# Mutating an antibody Fv against a bacterial peptidase domain

The target is a bacterial Peptidase M15A C-terminal domain-containing protein.

Target sequence: MILKEGVRTLGVSRELIIAFIIVNEVFRYFDYQFVVTSITDSKHSYKSLHYSGNAFDLRTRHIKDSKIIETIVNVIKERLGKDYDVVLEPDHIHIEYQPVF

Starting heavy (HC) and light (LC) chains, each numbered sequentially: VH: QVQLLESGAELARPGASVKLSCKASGYTFTSSRNQWVRQRPGQGLEWIGAIYMDSGDARYSQKFKGKATLTADTSSSTASMQLSSLASEDSAVYYCARRDHVNVYWGQGTSVTVSS VL: DIQMTQSPSSLSASLGGKVTITCKANQDIINLLAWYQHKPGKGPRLLIYYHNYLQSGISSRFSGSGSGRDYSFSISNLEPEDAATYYCLQDDYDLSTFGGGTKLEIK

Predicted structure:
Amino acid sequence: MILKEGVRTLGVSRELIIAFIIVNEVFRYFDYQFVVTSITDSKHSYKSLHYSGNAFDLRTRHIKDSKIIETIVNVIKERLGKDYDVVLEPDHIHIEYQPVF
Amino acid sequence: QVQLLESGAELARPGASVKLSCKASGYTFTSSRNQWVRQRPGQGLEWIGAIYMDSGDARYSQKFKGKATLTADTSSSTASMQLSSLASEDSAVYYCARRDHVNVYWGQGTSVTVSS
Amino acid sequence: DIQMTQSPSSLSASLGGKVTITCKANQDIINLLAWYQHKPGKGPRLLIYYHNYLQSGISSRFSGSGSGRDYSFSISNLEPEDAATYYCLQDDYDLSTFGGGTKLEIK
């Protein structure tokens, strides 16, 4: 796992640390660098305003095959389970801890 | 297109060492992992070990610790395996494989024959 | 090292039929499993990675399934060229382990 310059880790939840570990294993399996490009408090979305949660973005630009990106997204969703939102964006994957009570 | 060229057949005496090589072409400089596998006559495939080409970090199955030594030369894109203290049970076909993400490329196999 | 128990060791099936091969790990391998075809005089050929993803250029007649410790591999609409030995591989970034193999004969 590589943190892009300027990425802060202060206040990262246990659930986000678990996500880092799992996502790192997925990226090691696919032989791509796992690069965290931002770590954000998930309070910006309406749903996130009601829960204490964290989010992060990871880089996809170094992965040229869009089918492989799609496969990685599906594997991450399967491994993290229903308490995490995994969203593919044009140049990154957004992952957010969104527990369902 | 990635192609792997393995070194030629080896004939060795018991107790000797041999060094097998596996050279890739068509690779861009990215992370990759080179694996070694053998098949003894009438037996299944056995995983020997792997090396990360960039770091030179190597992993060995327990059976091959002390038998196999893996090295990598990133400038020539060549992975090598030295087999030491050869015995008759080391007579086999040895395959190298280079993993480029989900794509795995296999060499043609190198025959090693250990005879007295 | 993880141990993989592959069954059966050999089987025979008719053209156009379907076969299923199983692998059982001695611990949870979290879907880190590949399926290989091996024919004499050739290098192994990757068919399926991450337990059920079909490799590019491989026929959809091949399929994988399973989770945890228990995994299955199937070939449908058997063709003469499917005669080979098939292996599961616990396919990890650290260590890997082959199953014992299944020799498939086509009748």

All structures and binding outcomes here are computed predictions, not measurements.

## Mutant 1

With LC Leu32 to Ile, Tyr53 to Ile and Tyr93 to Asn, the predicted binding roughly matches that of the starting design, which remains the reference.

In CDR-L1, LC Ile32 still rests against target Tyr29. In CDR-L2, LC Ile53 keeps target Thr71 but loses Val75. In CDR-L3, LC Asn93 trades packing on target Arg28 for a hydrogen bond to its backbone. Gains and losses may cancel.

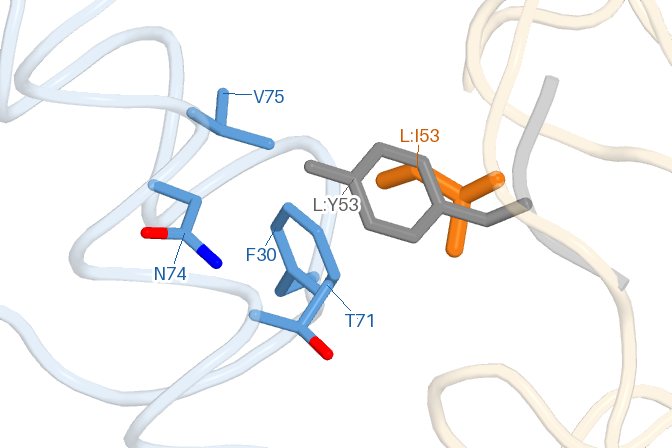
LC Tyr53 to Ile near target Thr71 and Val75, with the old side chain gray, the new orange and target residues blue. Only one of the repeated predictions is pictured each time, with dashes for its possible hydrogen bonds; the text goes by what most predictions agree on, which may be fewer bonds.

## Mutant 2

Our model estimates that LC Tyr53 to Asp greatly diminishes binding.

The tyrosine lies against Thr71 and Val75 on a target helix, and the mutant has no reliable placement. A short, charged side chain probably suits this largely nonpolar patch poorly.

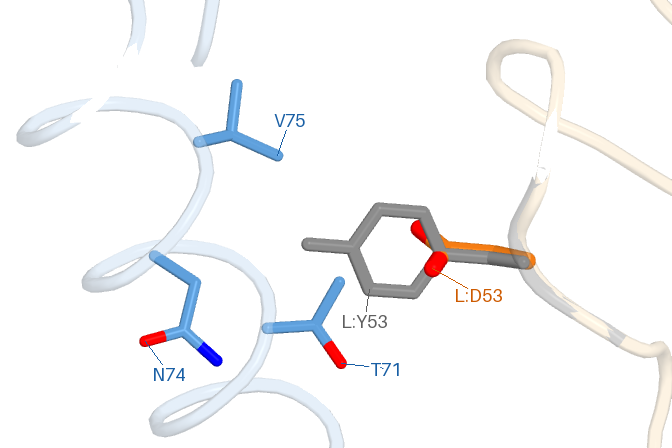
LC Tyr53 to Asp, overlaid on the earlier pose, near target Thr71, Asn74 and Val75.

## Mutant 3

Carrying LC Asn31 to Gly, Tyr53 to Glu and Tyr93 to Gln, the binder is expected to attach far less firmly.

LC Asn31 (CDR-L1) only grazes target Glu78 in the reference, and the new contacts are uncertain. Another acid at LC position 53 is a plausible culprit, though not tested alone.

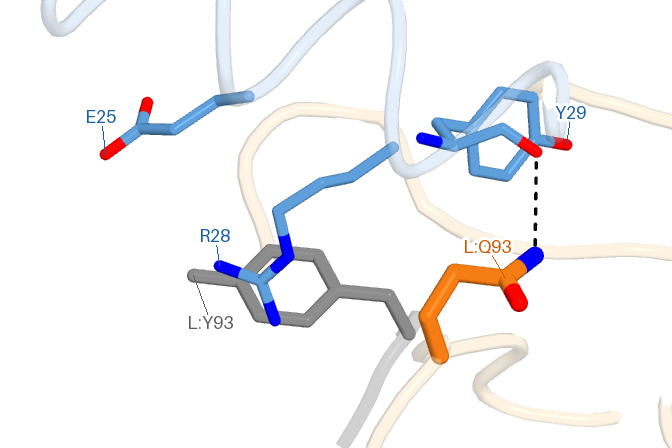
LC Tyr93 to Gln near target Glu25, Arg28 and Tyr29.

## Mutant 4

The mutant with HC His101 to Phe, LC Leu32 to Ile and LC Tyr93 to Trp seems, by prediction, to bind less strongly than the reference.

HC His101 (CDR-H3) hydrogen-bonds to the backbone of target Phe30 and Asp31, which a phenylalanine ring cannot do. That may contribute, but no dependable pose is available to check.

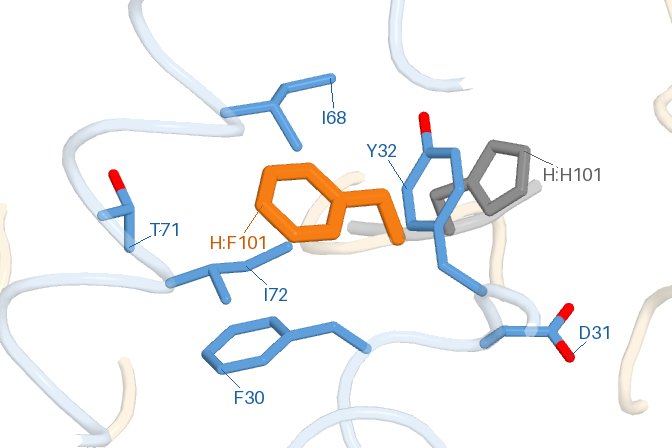
HC His101 to Phe near target Phe30, Asp31 and Tyr32.

## Mutant 5

Our model estimates that HC His101 to Tyr, LC Tyr53 to Lys and LC Tyr93 to His together sharply reduce binding.

The binding mode is unresolved. The mutations replace the backbone-bonding histidine and put a charge where a ring meets target Val75; either could be costly.

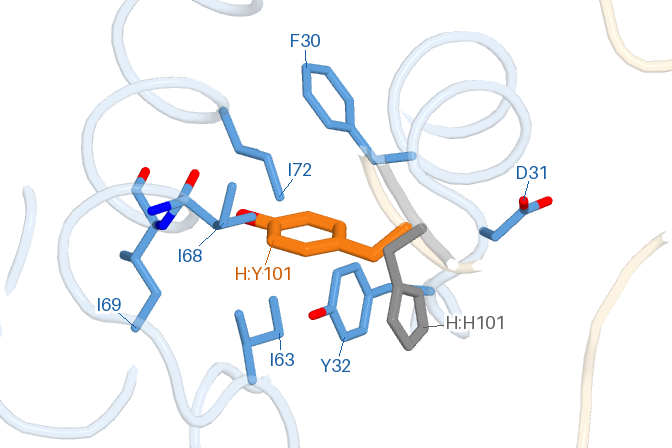
HC His101 to Tyr, superimposed on the earlier pose, near target Phe30, Asp31 and Tyr32.

## Mutant 6

Carrying LC Leu32 to Lys, Tyr93 to Arg and Ser96 to Asn, the binder is predicted to attach more firmly. This becomes the reference.

LC Lys32 keeps the contact with target Tyr29 and adds a salt bridge to Glu25. LC Arg93 still lies along target Arg28 and pairs with Asp31. LC position 96 (CDR-L3) has no stable contact either way. Long, basic side chains probably help by preserving packing while reaching nearby acids.

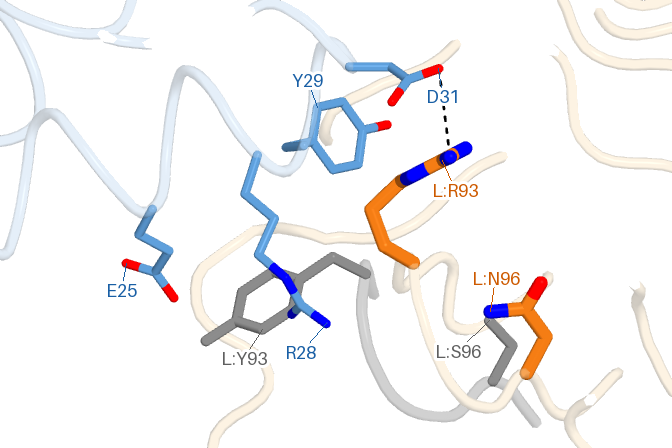
LC Tyr93 to Arg and Ser96 to Asn, with target Glu25, Arg28, Tyr29 and Asp31.

## Mutant 7

The HC Tyr52 to Phe mutant appears in the prediction to bind more strongly, and becomes the reference.

This CDR-H2 mutation removes a hydroxyl. Neither ring steadily touches the target, so the contacts do not explain the gain.

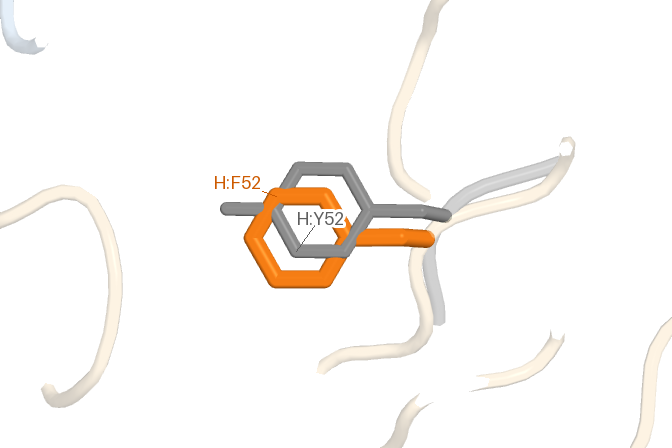
HC Tyr52 to Phe, with no target residue near enough to draw.

## Mutant 8

Our model estimates that LC Lys32 to Leu, Tyr50 to Leu and Tyr53 to Leu greatly weaken binding.

The binder shifts. LC Leu32 and Leu50 (CDR-L2) still touch target Tyr29, but Leu50 loses Val75, and LC Leu53 only skims the helix. Salt bridges from LC Arg93 to target Asp31 and LC Asp94 to target Arg28 disappear. Hydrophobicity alone seems insufficient here.

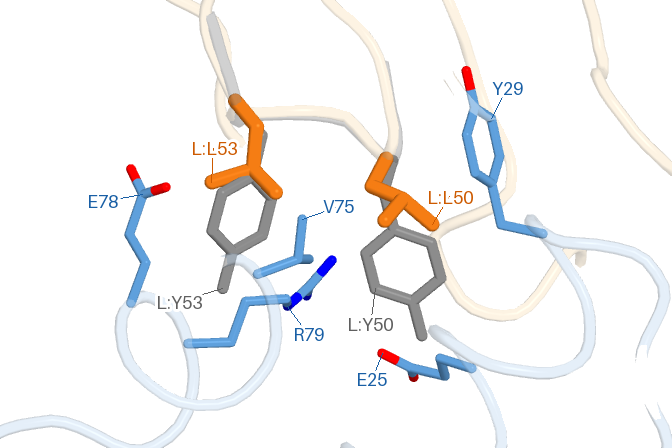
LC Tyr50 to Leu and Tyr53 to Leu near target Tyr29, Val75 and Arg79, with the old binder overlaid on the new pose.

## Mutant 9

Carrying HC Ser32 to Pro, LC Asn52 to Lys and LC Leu95 to Gly, the binder is expected to hold more firmly. All three mutations enter the reference.

LC Lys52 (CDR-L2) forms a salt bridge to target Glu78, where asparagine had no lasting contact. HC Pro32 (CDR-H1) and LC Gly95 (CDR-L3), like their predecessors, make no stable contact but could alter loop flexibility. No single mutation can take the credit.

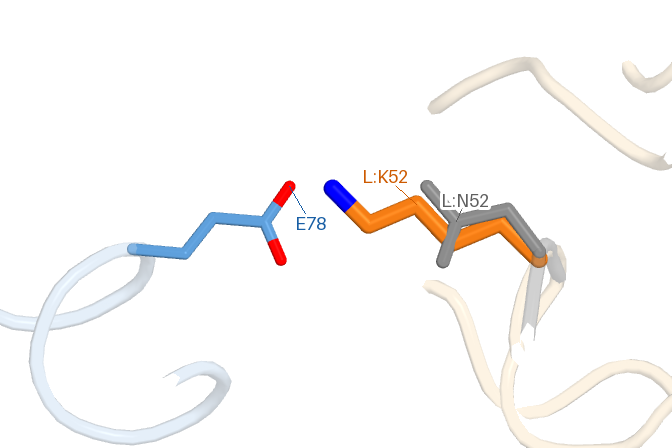
LC Asn52 to Lys beside target Glu78.

## Mutant 10

The mutant with HC His101 to Tyr, LC Ile30 to Ser and LC Asp94 to Ser seems, as modelled, to bind far less strongly.

HC Tyr101 still contacts target Asp31 and Tyr32 but lacks histidine's backbone hydrogen bonds. LC Ser30 (CDR-L1) hardly reaches target Arg79, against which isoleucine nestled. LC Ser94 (CDR-L3) gives up the salt bridge to target Arg28. Each loss could contribute.

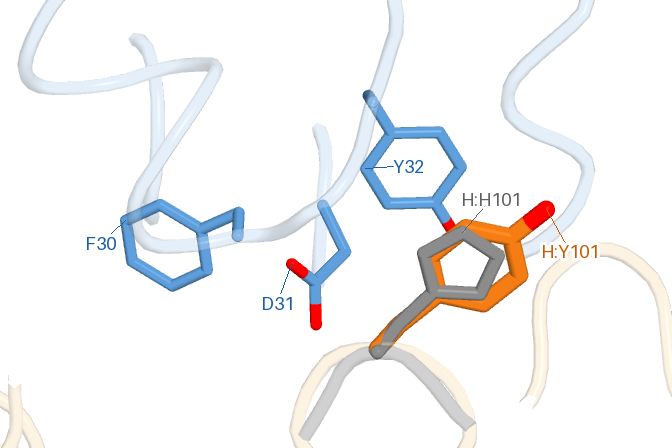
HC His101 to Tyr beside target Phe30, Asp31 and Tyr32.

## Mutant 11

Our model estimates that LC Tyr49 to Asp diminishes binding.

This framework tyrosine sits against target Phe30 and Thr71. Aspartate instead hydrogen-bonds to target Tyr29, while LC Tyr50 loses its backbone hydrogen bond with that residue. The new polar contact apparently cannot replace the ring's packing.

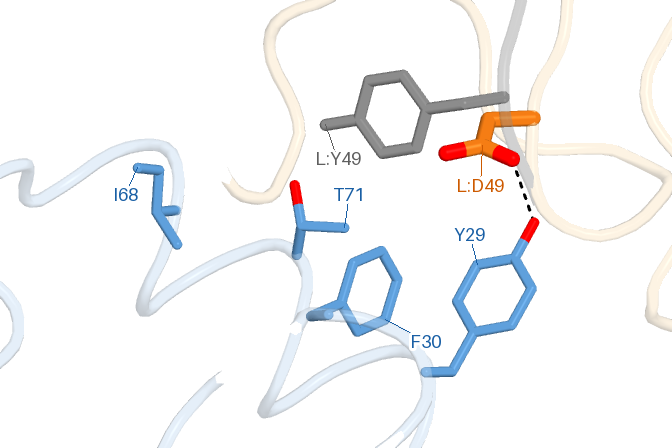
LC Tyr49 to Asp near target Tyr29, Phe30 and Thr71.

## Mutant 12

Carrying LC Lys32 to Arg, Tyr49 to Leu and Tyr53 to Phe, the binder is predicted to attach less firmly.

LC Arg32 preserves the salt bridge to target Glu25. However, LC Leu49 only brushes target Tyr29, LC Phe53 loses target Thr71, and LC Tyr50 again loses its backbone hydrogen bond. This fits a preference for a large ring at LC position 49.

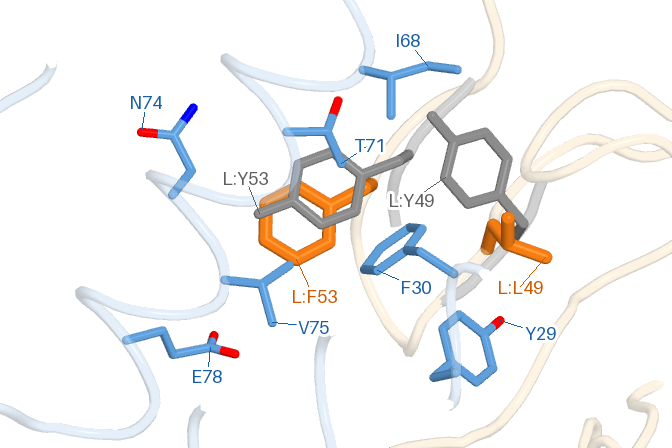
LC Tyr53 to Phe and Tyr49 to Leu near target Tyr29, Phe30, Thr71 and Val75.

## Mutant 13

The LC Lys52 to Ile mutant seems to match the reference in predicted binding, and is not adopted.

Isoleucine loses the salt bridge to target Glu78 and puts nothing in its place. That bridge therefore looks dispensable, and may not explain the gain in mutant 9.

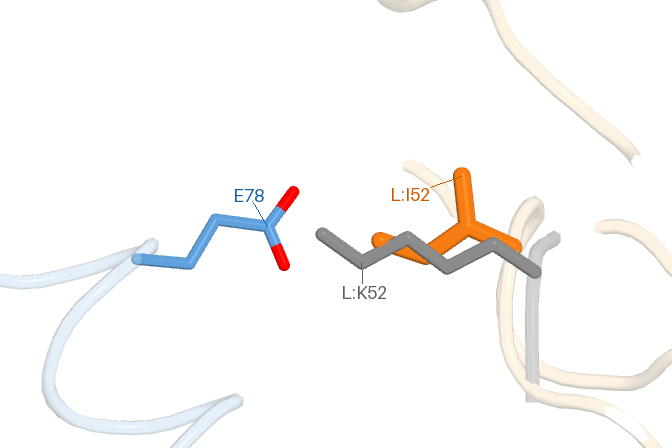
LC Lys52 to Ile beside target Glu78.

## Mutant 14

Our model estimates that HC Ser31 to Arg, HC His101 to Asp and LC Asp91 to Glu strongly diminish binding.

HC Arg31 (CDR-H1) now reaches the backbone of target Phe30, and LC Glu91 (CDR-L3) keeps the hydrogen bond to target Tyr29. HC Asp101 bonds to target Tyr32 instead of the backbone, and HC Val102 loses target Phe30. A disturbed CDR-H3 may outweigh the new contacts.

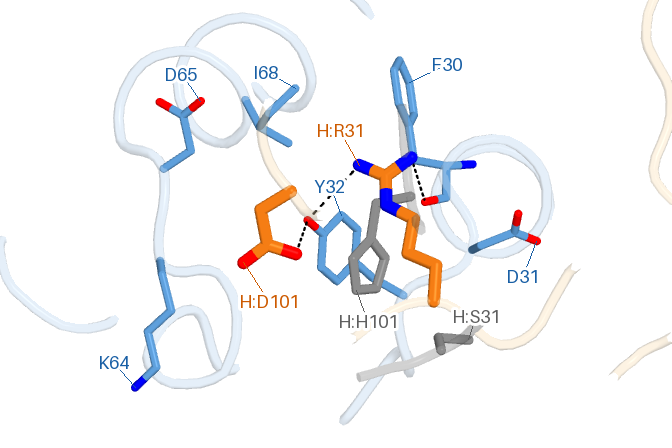
HC His101 to Asp and Ser31 to Arg near target Phe30, Asp31 and Tyr32, with the old binder superimposed on the new pose.

## Mutant 15

Carrying HC Arg33 to Val, LC Asp91 to Gln and LC Arg93 to Lys, the binder is expected to attach much less firmly.

LC Gln91 still bonds to target Tyr29. HC Val33 (CDR-H1) and LC Lys93 both lose salt bridges to target Asp31, although HC Arg99 gains one. LC Asp94 also parts from target Arg28. Disrupting this charge network is a likely cause.

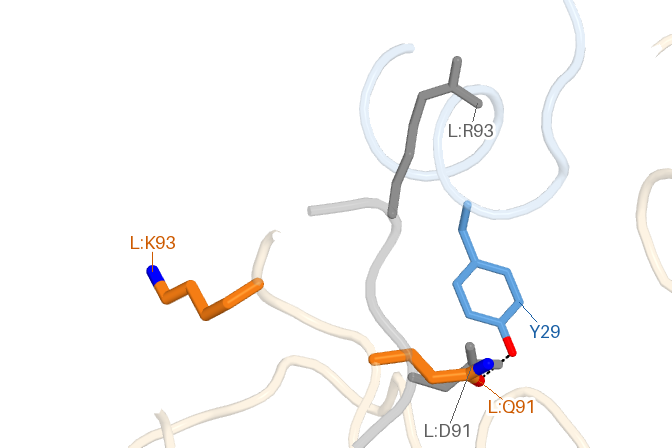
LC Arg93 to Lys and Asp91 to Gln, with target Tyr29 and the old binder overlaid on the new pose.

## Mutant 16

The mutant with LC Tyr50 to Val, Lys52 to Asn and Tyr53 to Phe appears, as computed, to bind far less strongly.

LC Val50 still touches target Tyr29 and Val75 but loses the backbone hydrogen bond. LC Phe53 keeps its helix contacts, and LC Asn52 loses the seemingly dispensable bridge to target Glu78. Suspicion falls mainly on the smaller side chain at LC position 50.

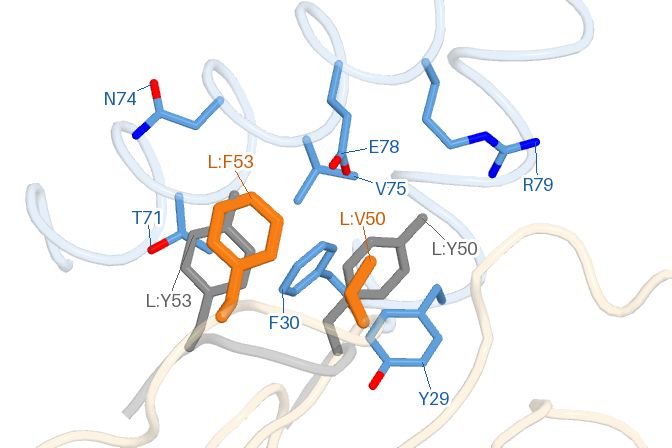
LC Tyr53 to Phe and Tyr50 to Val near target Tyr29, Thr71 and Val75.

## Mutant 17

Our model estimates that LC Ile30 to Gln, Tyr50 to Glu and Tyr53 to Glu greatly reduce binding.

No trustworthy pose emerges. The original residues cover target Arg79, Tyr29 and the surface around Val75. Acids probably fit that surface poorly and may also repel target Glu78.

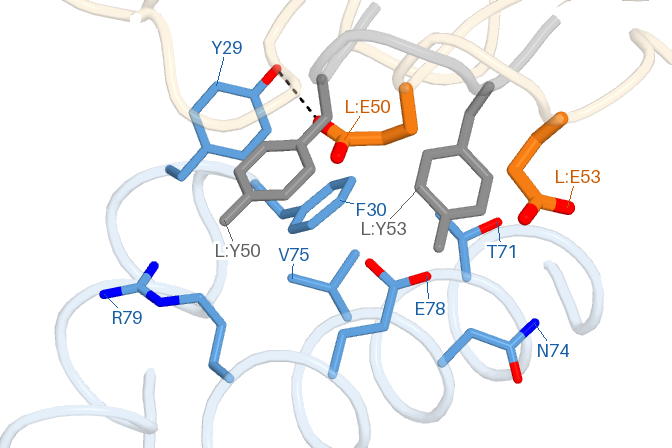
LC Tyr50 to Glu and Tyr53 to Glu near target Tyr29, Val75 and Glu78.

## What the predictions favor

The best design is mutant 9, which includes the mutations of mutants 6 and 7. Its interface is confidently modelled, and its predicted binding is far stronger than the starting design's.

Final sequences: VH: QVQLLESGAELARPGASVKLSCKASGYTFTSPRNQWVRQRPGQGLEWIGAIFMDSGDARYSQKFKGKATLTADTSSSTASMQLSSLASEDSAVYYCARRDHVNVYWGQGTSVTVSS VL: DIQMTQSPSSLSASLGGKVTITCKANQDIINKLAWYQHKPGKGPRLLIYYHKYLQSGISSRFSGSGSGRDYSFSISNLEPEDAATYYCLQDDRDGNTFGGGTKLEIK

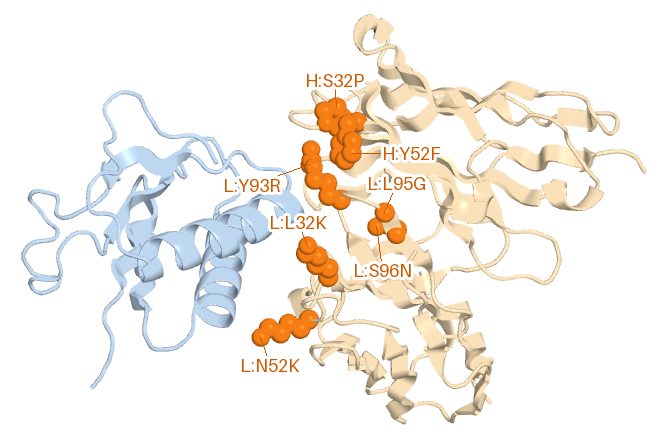
The final complex, with the target pale blue, the binder pale orange and side chains that differ from the start as orange spheres.

The predictions favor covering target Tyr29, Phe30, Thr71 and Val75 with tyrosines at LC positions 49, 50 and 53, although isoleucine at 53 is tolerated in one combination. LC Asp91 supplies a hydrogen bond to target Tyr29, and LC Ile30 rests on target Arg79. HC His101 bonds to the backbone of target Phe30 and Asp31; every mutant replacing it ranks lower, though none isolates it.

Around this core, they favor complementary charges: LC Lys32 for target Glu25, HC Arg33 and LC Arg93 for target Asp31, and LC Asp94 for target Arg28. Pairing with target Glu78 appears optional.

The clearest thing to avoid is aspartate at LC position 49 or 53, each of which lowers predicted binding on its own. Combined mutations also caution against other charges at LC position 53, smaller side chains at LC positions 49 and 50, and breaking the salt bridges to target Arg28 and Asp31.